# Tuning a minibinder against a Pseudomonas EndoU domain

The binder covers a surface built from loops, a short helical stretch and a few strand residues, where nonpolar side chains lie among charged groups and exposed backbone. This surface belongs to an EndoU domain-containing protein from the Pseudomonas aeruginosa group, and the 65-residue binder meets it with two helices.

Target sequence: MGRFGLWVGKGGQAAKATPSADSLINLASNQRTQHILLGDATGGGHLWPGASGKTAFPASWNGDKVMHNVSDLATDPKASWIQLTGKPGAQFTTKGKPVRWAVEGGRDGVNIRVIVEPHGEGIITAY

Starting binder: MSRYAMRRALRFLKRRIREAARRGDRQLELLLRIMYETLLRRLRREFPEDEREFMREEAAAEAAA

Computed backbone of the complex, before any changes:
């Protein structure tokens, strides 16, 4: 019963959907990772349970999983891109700042959004 | 980031660059190439033997294509 119960739970377990830490990637800088997960003076803090007043990624996602899903979505050729700043198609705003885009999609049934600067720092934040 | 994690991320980025190029998504391709070069420079600085091995693997893979 115990071994069978563990095996049956493992059969229904998302073990194959819970990749090992060795397969996880993070394409954000250390500073942007801290902003997204824990927050800083400019905002952020989306690792469950979330900073006050902030949405949070699911409780089942630890920091490595959050950053993996963020990185995977931000680089997904099939994701939706929405331009947030600058004139349509521009690489920089009229003030010379890199244009920002929102990249939107789902991971594990959860909609997430990643803010990117293709001609700047790359991954800026996510929520 | 460990040298193993850096090499995994570099391989992941190469795959995504190829996918973006096939789709003609030039903005995404540019983003990915910038991220790739930045990470490759970091690997060279922190783990030069691993960077050398990675580049050898890439050259072998391109020759086989």
């Amino acid at each position: 019963m115990g071994r069978f119960g563990l095996w049956v739970g493992k059969g229904g377990q998302a073990a194959k959907a819970t990749p090992s830490a060795d397969s996880l990637i993070n394409l954000a800088s250390n500073q942007r990772t801290q902003h997204i997960l824990l927050g800083d003076a400019t905002g952020g803090g989306h690792l469950w349970p979330g900073a006050s007043g902030k949405t949070a990624f699911p409780a089942s996602w630890n920091g490595d999983k959050v950053m993996h899903n963020v990185s995977d979505l931000a680089t997904d050729p099939k994701a939706s891109w929405i331009q947030l700043t600058g004139k349509p198609g521009a690489q920089f705003t009229t003030k010379g700042k890199p244009v920002r885009w929102a990249v939107e999609g789902g991971r594990d049934g959860v909609n997430i959004r990643v803010i990117v600067e293709p001609h700047g720092e790359g991954i800026i934040t996510a929520y | 980031m460990s040298r193993y994690a850096m090499r995994r991320a570099l391989r992941f980025l190469k795959r995504r660059i190829r996918e973006a190029a096939r789709r003609g998504d030039r903005q995404l391709e540019l983003l990915l190439r910038i991220m790739y070069e930045t990470l490759l420079r970091r690997l060279r600085r922190e783990f030069p033997e691993d960077e050398r091995e990675f580049m050898r693997e890439e050259a072998a893979a391109e020759a086989a294509a």

All structures and binding changes here are computed by a model, not measured. Each round mutates the reference, the best design so far, and is compared with it.

## The surface around target P77 and W81

Round 1 changes E to Q at position 19, in the binder's first helix. The mutation is predicted to leave binding about as it is. Binder E19 rests against target P77, while the glutamine only grazes it. Neither that contact nor the negative charge seems to matter much, and the starting design remains the reference.

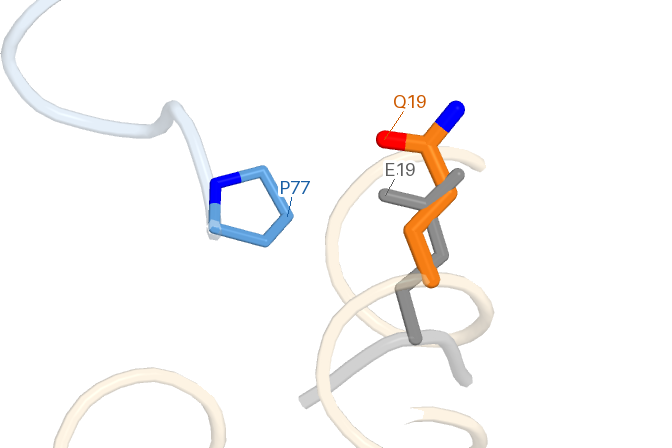
E to Q at binder position 19 beside target P77, with the old side chain gray, the new one orange and target residues blue. Dashes in these pictures mark polar contacts in a single prediction; a bond that most other predictions lack is treated as absent in the text.

Round 2 changes L to Y at position 31, in the second helix. Predicted binding goes up sharply. The tyrosine meets the same target residues as the leucine, W81 and P118, but a broad aromatic face probably fits their rings better. Contact with target T75 also passes from binder L28 to F12. This variant becomes the reference.

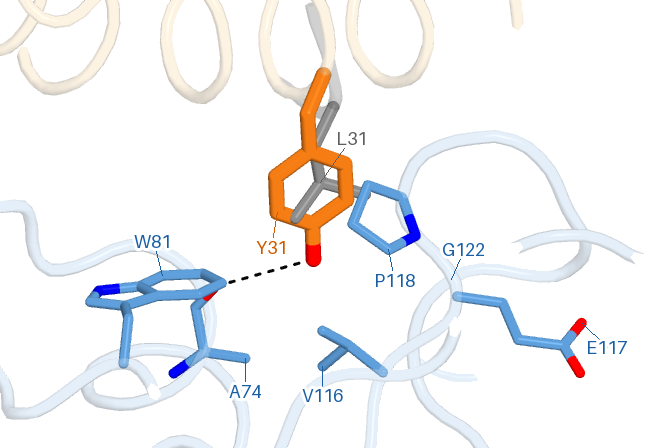
L to Y at binder position 31, with target W81, V116 and P118.

Round 3 changes F to L at position 12, L to W at 28 and Y to F at 31. The variant looks like a worse binder than the reference in the model. Binder W28 adds target T75 and D76, and F31 adds V116. However, position 12 gives up target I25, L27 and T75, and binder R8 loses a backbone hydrogen bond to target L24. Those losses may outweigh the gains, though no single mutation can be blamed.

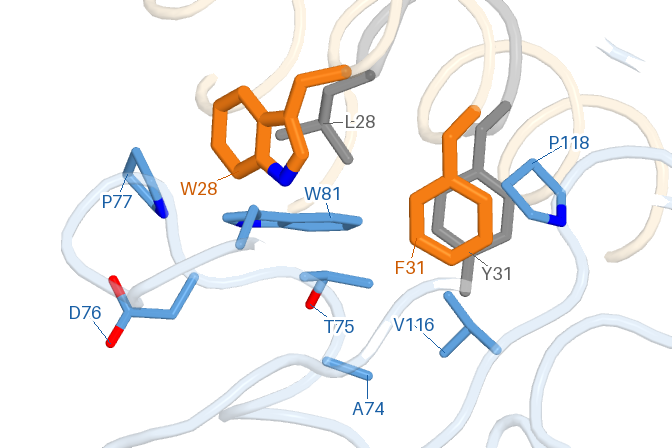
L to W at binder position 28 and Y to F at 31, with target T75, P77, W81 and P118.

Round 4 changes R to K at position 23, in the first helix. The computed effect on binding is detrimental. The arginine lies against target P77, whereas the lysine leaves it and sits near target K78. Trading a contact for repulsion between positive charges plausibly explains the drop.

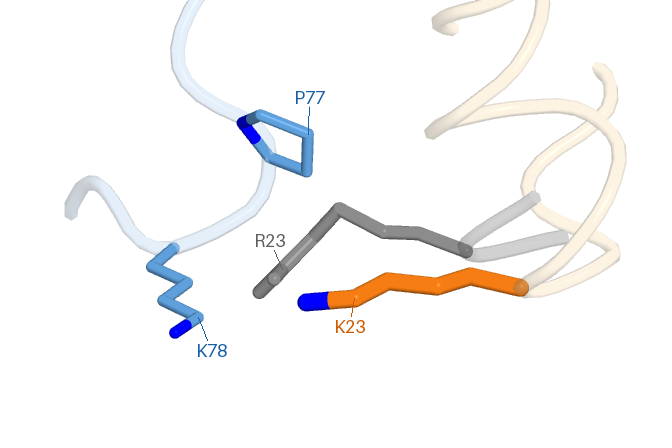
R to K at binder position 23, with target P77 and K78.

Round 5 changes Y to I at position 31. The binder is expected to show a large loss in affinity. Isoleucine still touches target W81 and P118, so the list of partners does not explain this. As in round 2, the result suggests that an aromatic ring suits this patch better than a smaller, branched side chain.

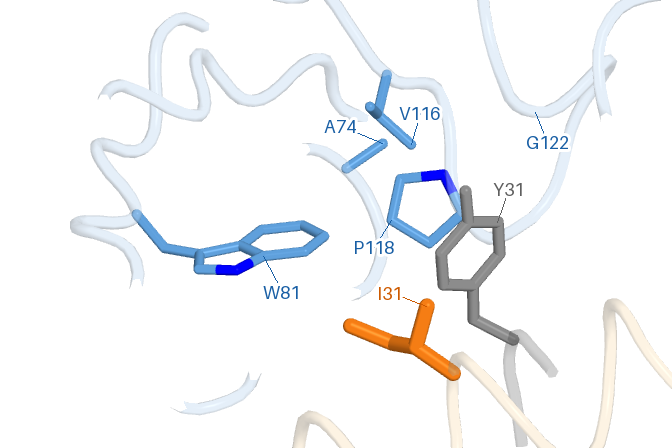
Y to I at binder position 31, with target W81 and P118.

Round 6 changes R to E at position 23, L to Y at 28 and L to M at 32. Together they are predicted to weaken binding greatly. Binder Y28 hydrogen-bonds to the backbone of target T75 and D76 but leaves W81, while M32 keeps the contact with T75. Binder E23 has no stable partner, and R16 slips off target D76 and P77. The new hydrogen bonds apparently cannot pay for the lost packing.

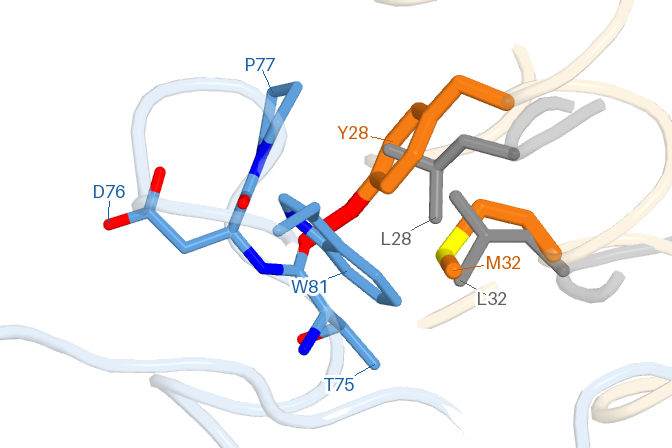
L to Y at binder position 28 and L to M at 32, with target T75, D76, P77 and W81.

## Target I25 and L27, and the patch around P118

Round 7 changes M to Y at position 6, F to R at 12 and Y to L at 31. Modelled binding goes down steeply. Position 6 has no lasting target contact either way. Binder R12 forms a salt bridge with target D72 but abandons I25, L27 and T75, and the binder moves on the surface. Rings vanish at both 12 and 31, so either loss could be responsible.

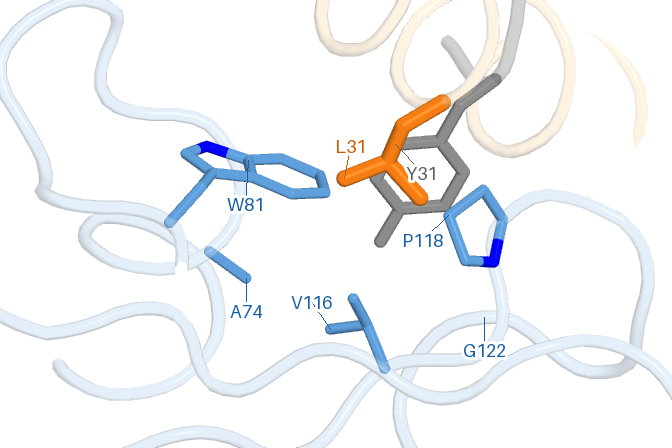
Y to L at binder position 31, with target W81, V116 and P118.

Round 8 changes F to S at position 12, R to K at 23 and L to A at 28. This looks like a much worse binder in the prediction. Binder S12 and A28 lose their hold on the target, probably because they are too short, although K23 finds the backbone of target P77. As in both earlier variants lacking F12, binder R8 loses its bond to target L24. This hints that the phenylalanine steadies the first helix.

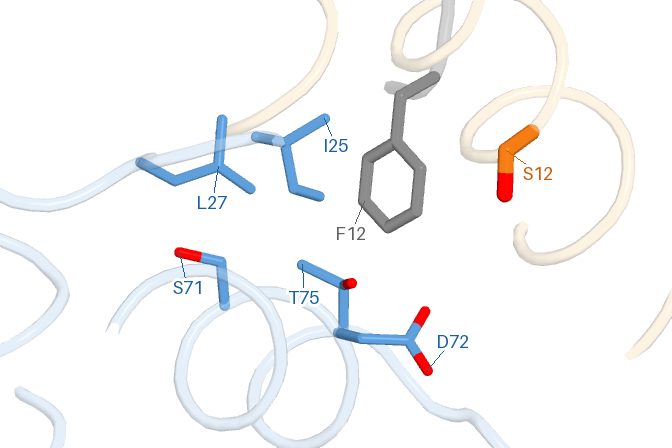
F to S at binder position 12, with target I25, L27, D72 and T75.

Round 9 changes Y to W at position 31. The predicted effect on binding is favorable. Tryptophan keeps target W81 and P118 and extends to A74, V116 and G122. Its larger ring system likely fills this nonpolar patch more completely, outweighing the contacts lost between binder F12 and target T75 and between binder M35 and target L27. This variant is the new reference.

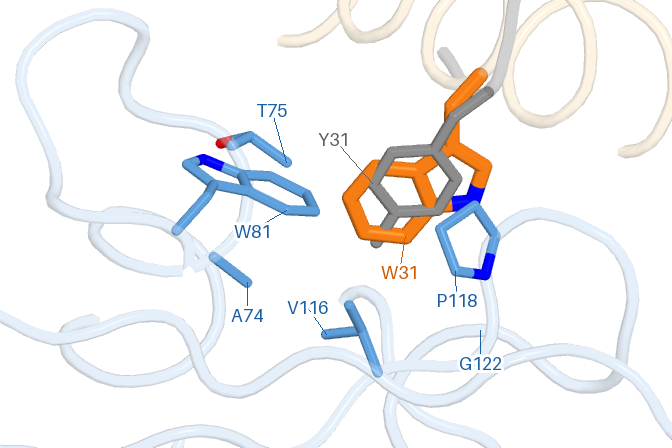
Y to W at binder position 31, with target A74, W81, V116, P118 and G122.

## The target loops at 22–28 and 76–79

Round 10 changes L to K at position 28. The model expects a loss in affinity relative to the reference. The lysine gives up target T75, keeps P77 and W81, and hydrogen-bonds to the backbone of P77 and A79. The binder also repositions: its R16 gains a salt bridge with target D76 but loses hydrogen bonds to T75, and its W31 leaves target G122. The cost may lie in that rearrangement more than in the lysine's own contacts.

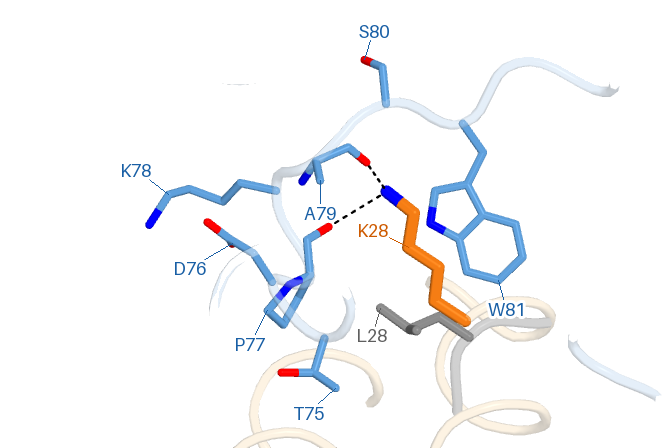
L to K at binder position 28, with target T75, P77, A79 and W81.

Round 11 changes R to F at position 8, L to A at 13 and D to E at 25. The combination weakens predicted binding severely, and the model cannot place the binder reliably. In the reference, binder R8 bonds to the backbone of target D22 and L24, L13 touches target L27, and D25 only brushes target P77. A phenylalanine side chain cannot make those hydrogen bonds, which is one possible cause.

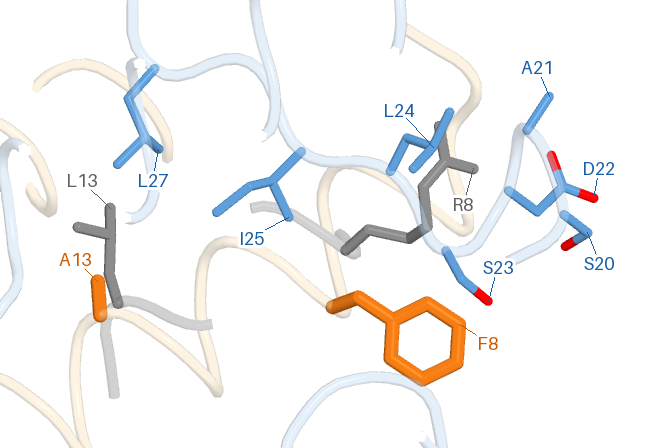
R to F at binder position 8 and L to A at 13, with target D22, L24 and L27.

Round 12 changes L to K at position 28, W to L at 31 and M to W at 35. Computed binding goes up. Where binder M35 only skims target T75, W35 reaches L27, A74, T75, V116, P118, G122 and I123, taking over much of the patch that W31 covered. The binder resettles, with its L31 against target W81 and W101 and its K28 bonded to the backbone of P77 and A79.

Lysine at 28 is unfavorable alone, and leucine at 31 earlier trails tyrosine, so the mutations probably cooperate. The smaller residue at 31 may make room for a tryptophan one helical turn along, though no variant isolates that effect. All three carry forward as the reference.

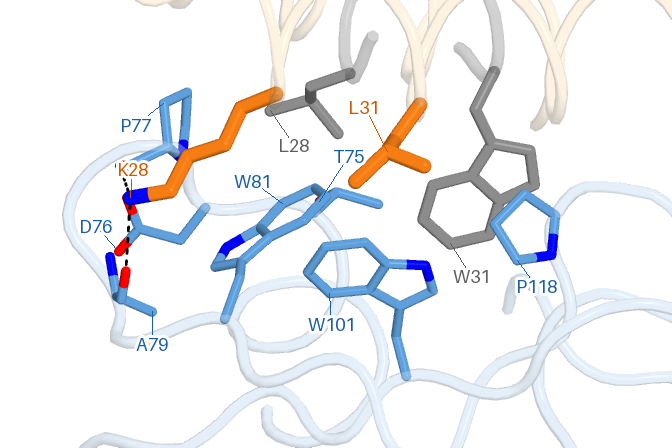
L to K at binder position 28 and W to L at 31, with target P77, A79, W81 and W101.

Round 13 changes A to W at position 9, in the first helix. The modelled variant looks like a far worse binder. Alanine hardly reaches target I25 and L27, while tryptophan presses against both and bonds to the backbone of N26. Meanwhile, binder M1 loses target A28 and binder R8 loses I25. Crowding is a possible explanation, but the contacts do not account for so large a drop.

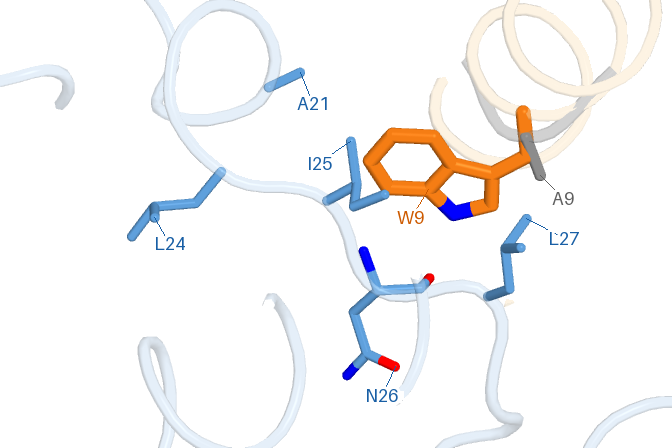
A to W at binder position 9, with target I25, N26 and L27.

Round 14 changes R to Y at position 23. The predicted effect on binding is about neutral. Binder R23 now lies against target K78. Tyrosine keeps that contact, adds a hydrogen bond to it and touches P77. Such additions may be worth little at the edge of the interface, and the reference is unchanged.

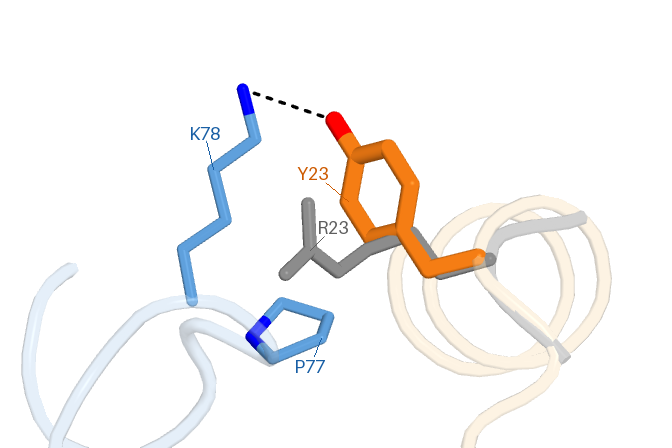
R to Y at binder position 23, with target P77 and K78.

## The target helix at D72–T75 and its neighbors

Round 15 changes R to L at position 16, E to Y at 19 and I to R at 34. A large loss in affinity is predicted, with no dependable binding geometry. In the reference, binder R16 forms a salt bridge with target D72 and hydrogen bonds to D72 and T75, none of which a leucine side chain can supply. Binder E19 contributes little contact, but I34 lies against target Q91, P118 and H119, so the arginine there may share the blame.

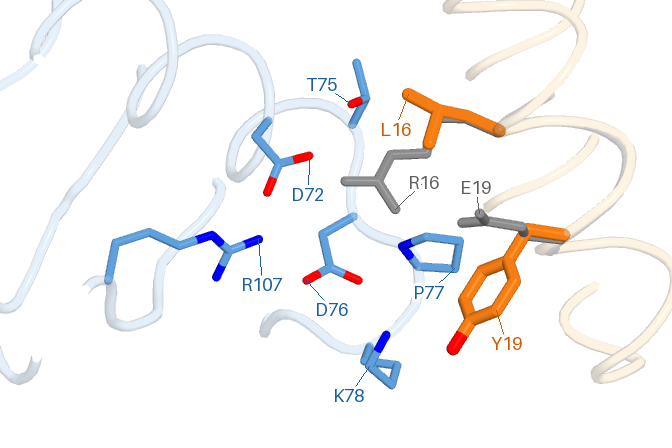
R to L at binder position 16 and E to Y at 19, overlaid on the reference pose near target D72, T75 and P77.

Round 16 changes R to Q at position 16. The mutation is predicted to weaken binding. Glutamine still hydrogen-bonds to target T75 but loses D72 and D76, and binder L32 leaves target W81. The arginine's salt bridge therefore seems worth more than any repulsion from nearby target R107.

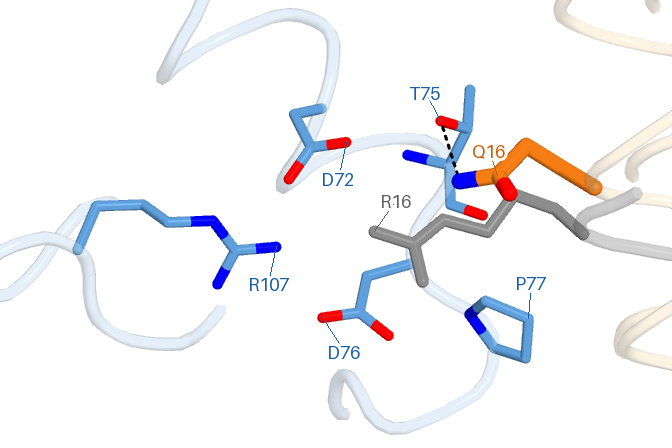
R to Q at binder position 16, with target D72, T75, D76 and R107.

Round 17 changes Q to W at position 27, K to M at 28 and W to H at 35. Predicted binding goes down heavily, and the binder's placement becomes uncertain. Binder Q27 only grazes target W101 in the reference, but the other two positions are closely engaged. Methionine cannot replace the lysine's bonds to the target backbone, and histidine is smaller and more polar than tryptophan. Either could contribute.

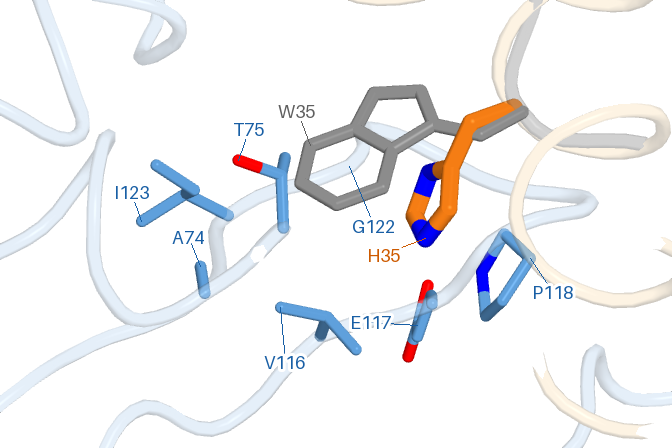
W to H at binder position 35, overlaid on the reference pose near target A74, V116, P118 and I123.

## The whole interface

The best design comes from round 12. It has a confidently modelled interface and is predicted to bind far better than the start, from which it differs only by L to K at position 28 and M to W at position 35.

Final binder: MSRYAMRRALRFLKRRIREAARRGDRQKELLLRIWYETLLRRLRREFPEDEREFMREEAAAEAAA

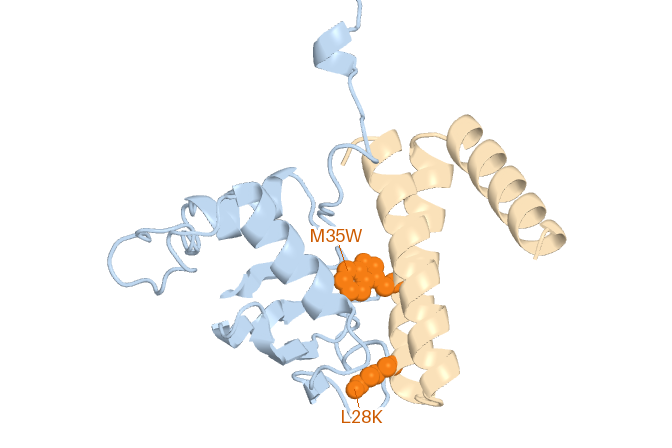
The final complex, with the target pale blue, the binder pale orange and side chains that differ from the start as orange spheres.

Above all, the predictions favor a large aromatic side chain on the patch around target A74, V116, P118 and G122. It can come from binder position 31 or, in the best design, from W35 alongside L31 and K28. The lysine's bonds to the backbone of target P77 and A79 come with a predicted gain only in that combination. Nearby, binder L32 covers target T75 and W81, and I34 covers P118 and H119.

On the binder's first helix, the predictions favor R16 for its salt bridge with target D72. They also support keeping F12 against target I25 and L27, and R8 for bonds to the backbone of target D22 and L24, though these two are only ever changed alongside other positions. Binder position 19 tolerates glutamine, and 23 tolerates tyrosine. The predictions discourage tryptophan at 9, lysine at 23, and a smaller aliphatic side chain at 31 unless another ring fills the patch.